User: A glutamate on a loop of the acyl carrier protein from Xanthocytophaga is met by both chains of an antibody Fv. How does the rest of the interface fit around it?

The target, possibly one domain of the protein: MNIINEKLRHILIDFEIDDRLIPDEALFSDDLGIPYRKIIKLSKRIEKGFSVKAPVSPQHNWNSIADIRNYLYTHIHYSESDC

The starting Fv: VH: QVQLTESGPGLVAPSQSLSITCTVSGFSLTIHAVHWVRQPPGKGLEWLVVIIGPDNAFYNSALKSRLSISKDNSKSQVFLKMNSLQTDDTAMYYCARLYGDVYWGQGTTLTVSS VL: DIELTQSPATLSVTPGDSVSLSCRASQSVEDDLHWYQQKSHESPRLLIKYATELESGIPSRFSGSGSGTDFTLSINSVETEDFGMYFCQQGETKPRTFGGGTKLEIK

Reply: Every structure and binding outcome here is a computed prediction, not a measurement. HC and LC mark the binder's heavy and light chains, each numbered sequentially.

That glutamate, target Glu16, hydrogen-bonds to HC His35 and forms a salt bridge with LC Arg96. The HC loops also cover the target's nonpolar Ile13, Leu21 and Leu32, while acidic LC residues face its helical Arg37 and Lys41. Each variant is built on the reference, the best design so far, and compared with it.

User: Would LC D32K make the binder better?

Reply: Probably not; it looks far worse. In the starting design, Asp32 of CDR-L1 rests against target Lys41. The variant has no reliable pose, so its contacts are unknown, but a lysine facing this basic helix would plausibly be repelled.

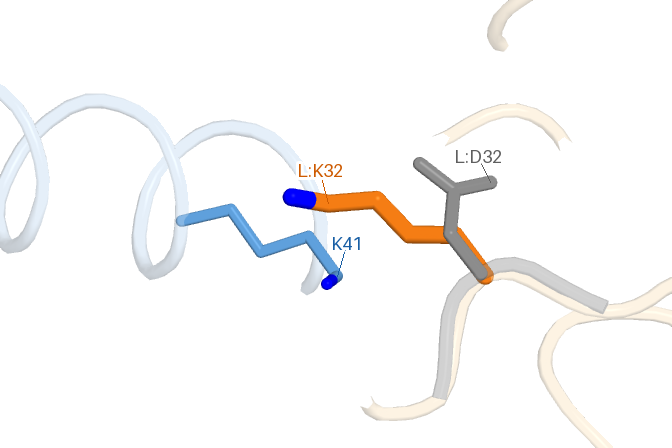
LC D32K overlaid on the reference pose beside target Lys41, with the old side chain gray, the new one orange and the target blue. Here and below, any dashes link polar atoms that lie close in one sampled model; a bond that most other predictions lack is treated as absent in the text.

User: True or false: HC I52L strengthens binding.

Reply: False; predicted binding gets weaker. Ile52 in CDR-H2 lies against target Ile13 and Glu16, and with leucine the complex cannot be placed confidently. Both side chains are nonpolar and equal in size, so the position of the branch may matter.

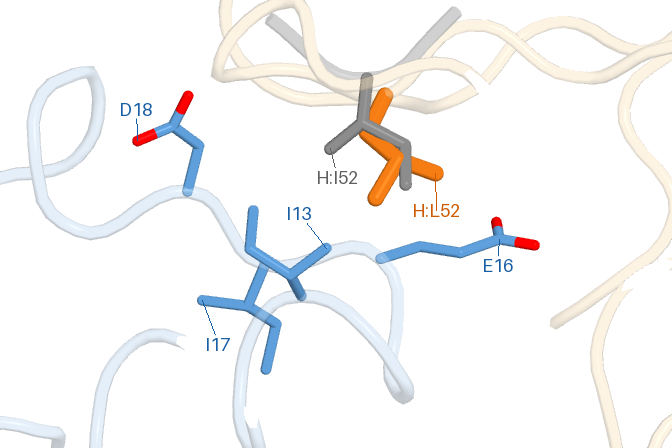
HC I52L overlaid on the reference pose, with target Ile13, Glu16, Ile17 and Asp18.

User: Is HC I52R a favourable change?

Reply: No, it is predicted to be unfavourable. Arginine might seem suited to the nearby target acids, but no dependable pose emerges. A long, charged side chain probably cannot reproduce isoleucine's compact fit against Ile13 and Glu16.

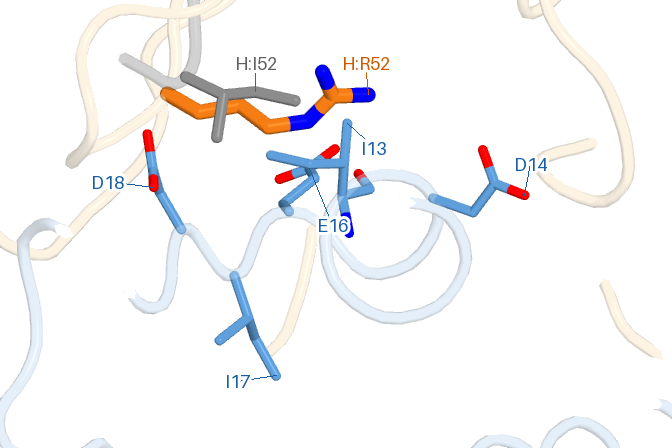
HC I52R overlaid on the reference pose, with target Ile13, Asp14, Glu16 and Asp18.

User: What's the effect of HC Y99L on binding?

Reply: Positive, by prediction, and this variant becomes the reference. Tyr99 in CDR-H3 hydrogen-bonds to the backbone of target Phe15 and touches Glu16, Ile34 and Lys38. Leucine keeps only the Lys38 contact, and HC Ile52 loses its contact with target Ile13. These losses do not explain the gain, though a smaller nonpolar residue may be easier to accommodate.

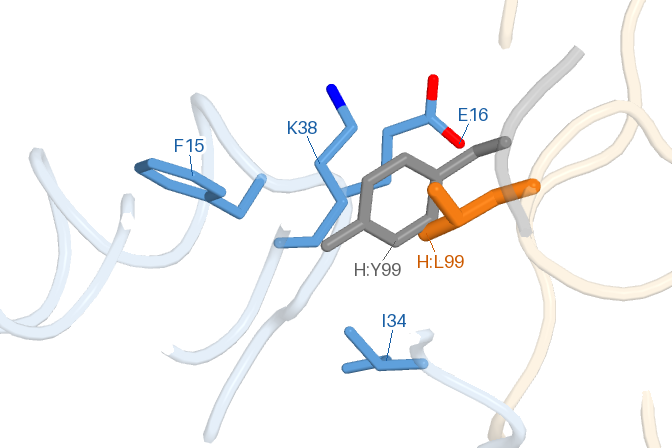
HC Y99L with target Phe15, Glu16, Ile34 and Lys38.

User: Would HC T30S improve the binder?

Reply: Probably not; it looks unchanged. Thr30 in CDR-H1 grazes target Leu21 and Ile22, while serine settles against Leu21. Threonine's extra methyl group seems to matter little, and the reference keeps Thr30.

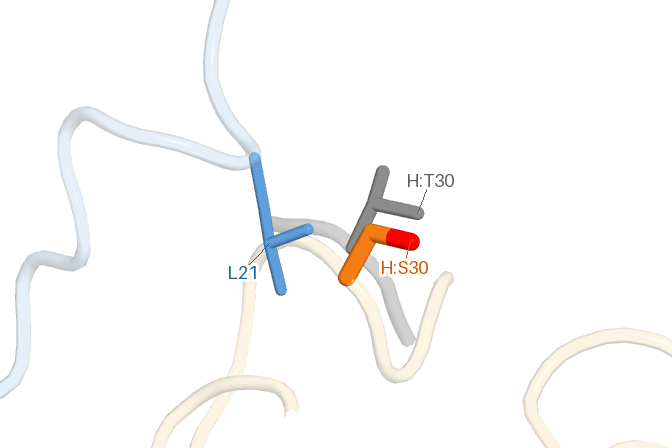
HC T30S with target Leu21.

User: True or false: HC I52Q strengthens binding.

Reply: False; modelled binding gets far weaker. In the current reference, Ile52 leans on target Glu16, whereas the glutamine variant has no trustworthy pose. A flexible, polar amide appears to be a poor substitute for a branched hydrocarbon here.

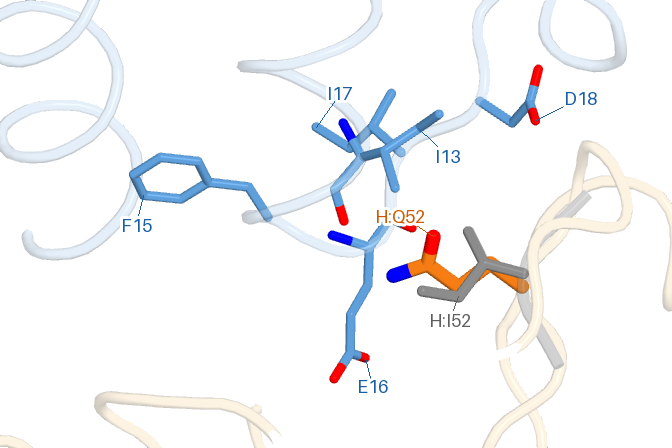
HC I52Q overlaid on the reference pose, with target Ile13 and Phe15 through Asp18.

User: Could you say whether LC D31T favours binding?

Reply: No, the prediction is unfavourable. Asp31 in CDR-L1 forms salt bridges with target Arg37 and Lys41. Neutral threonine loses them and only brushes Arg37, which suggests that this position needs its negative charge.

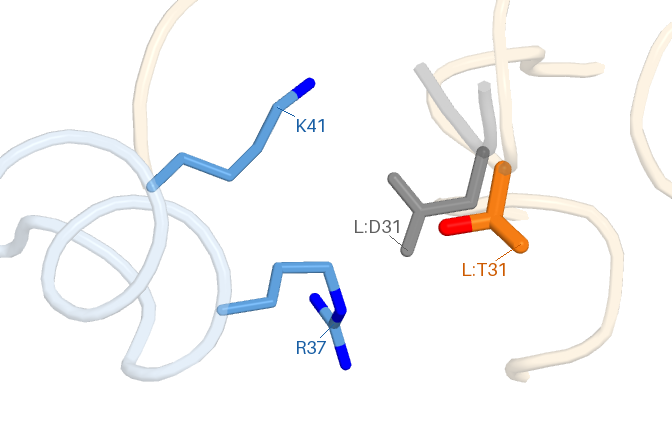
LC D31T with target Arg37 and Lys41.

User: How does HC I31S affect binding?

Reply: Negatively, as computed. Ile31 in CDR-H1 sits against target Leu32, while serine scarcely reaches Leu32 or Ile22. Elsewhere, HC His32 gains packing and a hydrogen bond to the backbone at target Leu32, and HC Ile52 regains target Ile13, but HC Asn56 loses its hydrogen bond to target Asp18. The gains apparently do not make up for that bond and the lost hydrophobic contact.

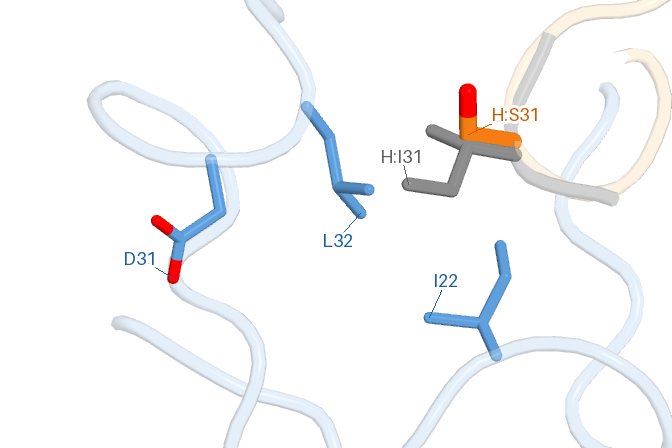
HC I31S with target Ile22, Asp31 and Leu32.

User: Would HC P54L make the binder better?

Reply: Probably, yes; it looks far better and joins HC Y99L in the reference. Pro54 in CDR-H2 contacts target Leu21. Leucine covers both Arg20 and Leu21, and its backbone hydrogen-bonds to Asp18. HC Ile31 also gains target Ile22, and HC Ile52 recovers target Ile13. Replacing proline frees a backbone NH and relaxes a constraint on the loop, so both backbone and side chain may contribute.

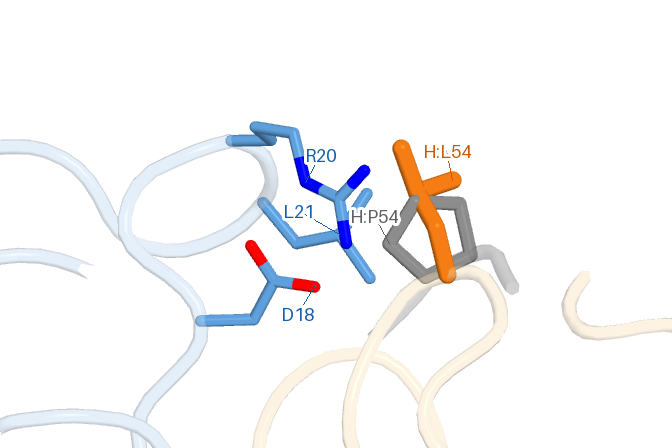
HC P54L with target Asp18, Arg20 and Leu21.

User: True or false: HC G53D strengthens binding.

Reply: False; binding is expected to be far weaker. Gly53 in CDR-H2 only skims target Asp18 and Leu21. Aspartate gains a salt bridge to Arg20 but presses its negative charge against Asp18. The backbone bond from HC Leu54 to Asp18 disappears, as do the contacts of HC Thr30 with target Leu21 and HC Ile31 with target Ile22. Repulsion and crowding probably outweigh the new bridge.

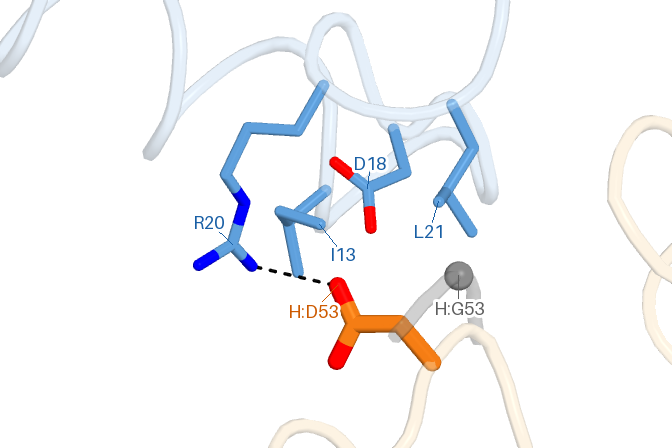
HC G53D with target Ile13, Asp18, Arg20 and Leu21.

User: Is HC I52N a favourable mutation?

Reply: No, it is predicted to be strongly unfavourable. Ile52 touches target Ile13 and Glu16 in the reference, and the asparagine variant's placement is uncertain. As with glutamine, the likely problem is a polar amide where a closely fitting nonpolar group belongs.

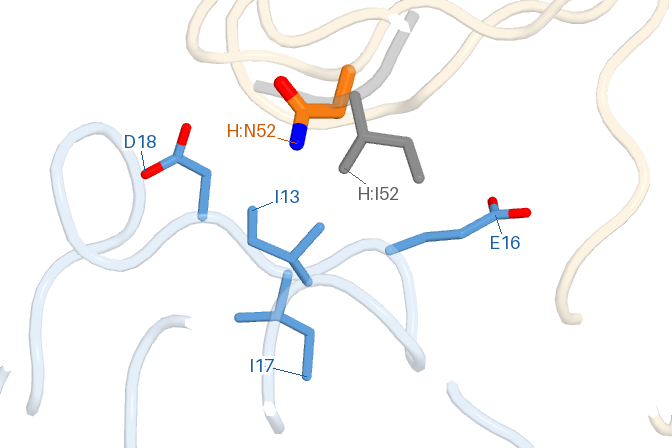
HC I52N overlaid on the reference pose, with target Ile13, Glu16, Ile17 and Asp18.

User: What's the effect of LC K94F?

Reply: Positive, in the prediction, so the reference now carries it too. Lys94 in CDR-L3 hydrogen-bonds to the backbone of target Asp14, and phenylalanine trades that bond for packing against the same residue. A rigid ring may cover this surface better than a flexible lysine, whose charge is costly to shield from water.

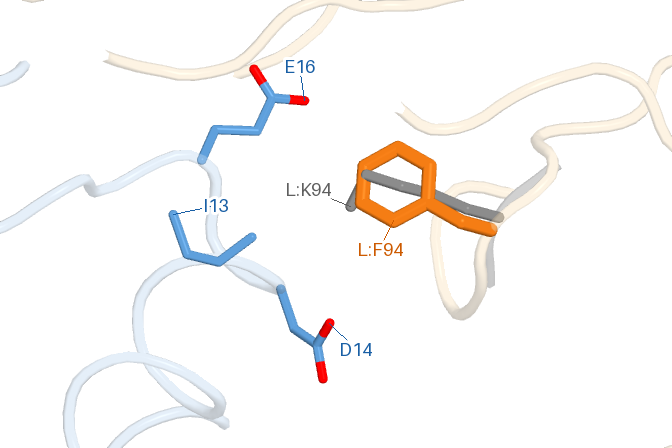
LC K94F with target Ile13, Asp14 and Glu16.

User: Would HC D55E make the binder better?

Reply: Probably not; it looks about the same, and Asp55 stays. Either acid at this CDR-H2 position forms a salt bridge with target Arg20 while lying near the like-charged Asp18. The extra methylene seems to leave that balance intact.

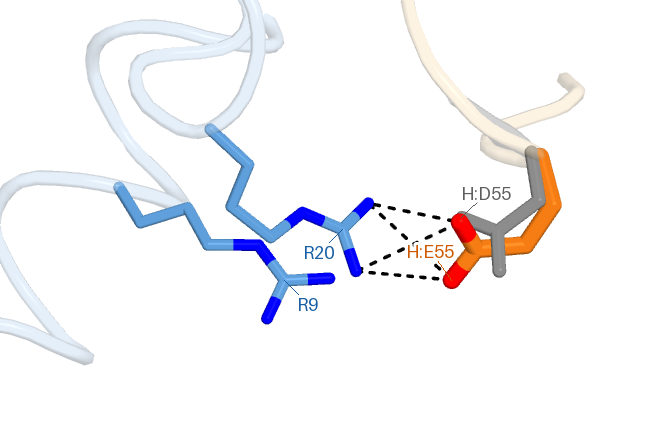
HC D55E with target Arg9 and Arg20.

User: True or false: LC G91A strengthens binding.

Reply: False; predicted binding is essentially unchanged, so Gly91 stays. This CDR-L3 residue hydrogen-bonds to target Lys38 through its backbone, as does alanine. HC Leu99 gains contact with target Pro35, while LC Asp32 goes from a salt bridge with target Lys41 to simple packing. Those shifts may cancel.

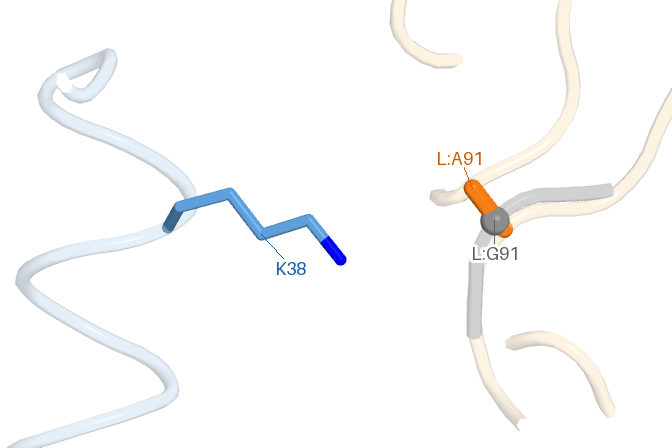
LC G91A with target Lys38.

User: Could you say whether HC L99D is favourable?

Reply: No, it is computed to be unfavourable. In the current reference, Leu99 lies against target Glu16 and Lys38. Aspartate gives up that packing and puts a negative charge near Glu16 without bridging to Lys38. HC Ile31 also loses target Ile22, and LC Tyr50 loses target Lys38. Repulsion and poorer packing are both plausible causes.

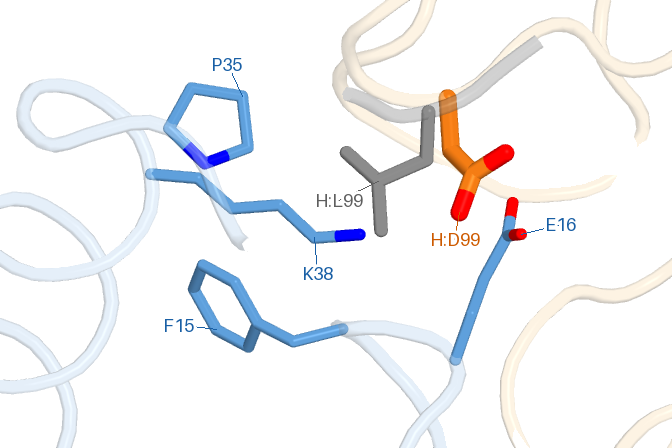
HC L99D with target Phe15, Glu16, Pro35 and Lys38.

User: What's the effect of HC H32Y?

Reply: Negative, as modelled. His32 in CDR-H1 makes only glancing contact with target Leu32. Tyrosine hydrogen-bonds to the backbone of Leu32 and Gly33, but HC Ile31 comes away from target Ile22. The larger ring may displace its neighbour, and the new bonds may do little more than replace bonds to water.

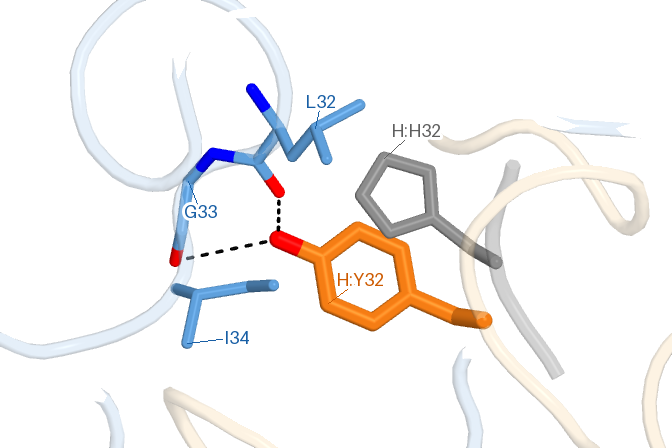
HC H32Y with target Leu32, Gly33 and Ile34.

User: Would HC N56R improve the binder?

Reply: Probably not; it looks unchanged, and Asn56 stays. This CDR-H2 residue rests on target Ile13 and hydrogen-bonds to Asp18. Arginine keeps the Ile13 contact, loses the bond and approaches the like-charged Arg20. The contacts do not explain why this costs so little.

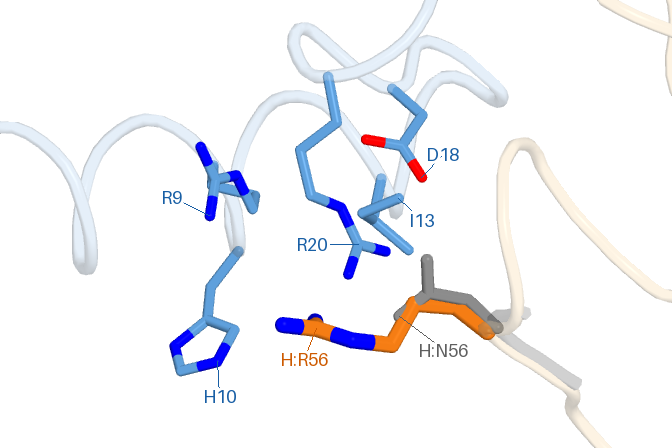
HC N56R with target Arg9, His10, Ile13, Asp18 and Arg20.

User: Which design comes out best overall?

Reply: The one carrying HC Y99L, HC P54L and LC K94F. It is predicted to be far better than the start, with a confidently modelled interface.

Its sequence: VH: QVQLTESGPGLVAPSQSLSITCTVSGFSLTIHAVHWVRQPPGKGLEWLVVIIGLDNAFYNSALKSRLSISKDNSKSQVFLKMNSLQTDDTAMYYCARLLGDVYWGQGTTLTVSS VL: DIELTQSPATLSVTPGDSVSLSCRASQSVEDDLHWYQQKSHESPRLLIKYATELESGIPSRFSGSGSGTDFTLSINSVETEDFGMYFCQQGETFPRTFGGGTKLEIK

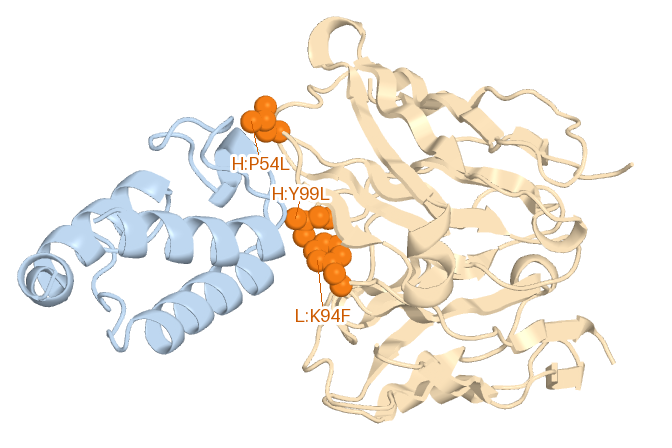
The whole final complex, with the target pale blue, the binder pale orange and the side chains that differ from the start as orange spheres.

User: What does this target want from a binder?

Reply: The predictions favour well-fitted nonpolar side chains at several positions. These are isoleucine at HC 52 against target Ile13 and Glu16, leucine at HC 54 over Arg20 and Leu21 with its backbone bonded to Asp18, and isoleucine at HC 31 against Ile22 and Leu32. They also prefer leucine at HC 99, between target Glu16 and Lys38, and phenylalanine at LC 94 on Asp14.

Opposite the target's basic Arg37, Lys38 and Lys41, they favour acids, notably LC Asp31 and Asp32. LC Glu30, Glu53 and Glu92 also form salt bridges to that helix, and HC His35 and LC Arg96 hold target Glu16, though no variant tests these residues. HC 30, 55 and 56 and LC 91 tolerate the mutations tried, without benefit.

The predictions argue against replacing HC Ile52, even with leucine, against removing or reversing the negative charges at LC 31 and 32, and against serine at HC 31 or tyrosine at HC 32. They also disfavour acids at HC 53 and 99, beside the target's own Asp18 and Glu16, even where a new salt bridge forms.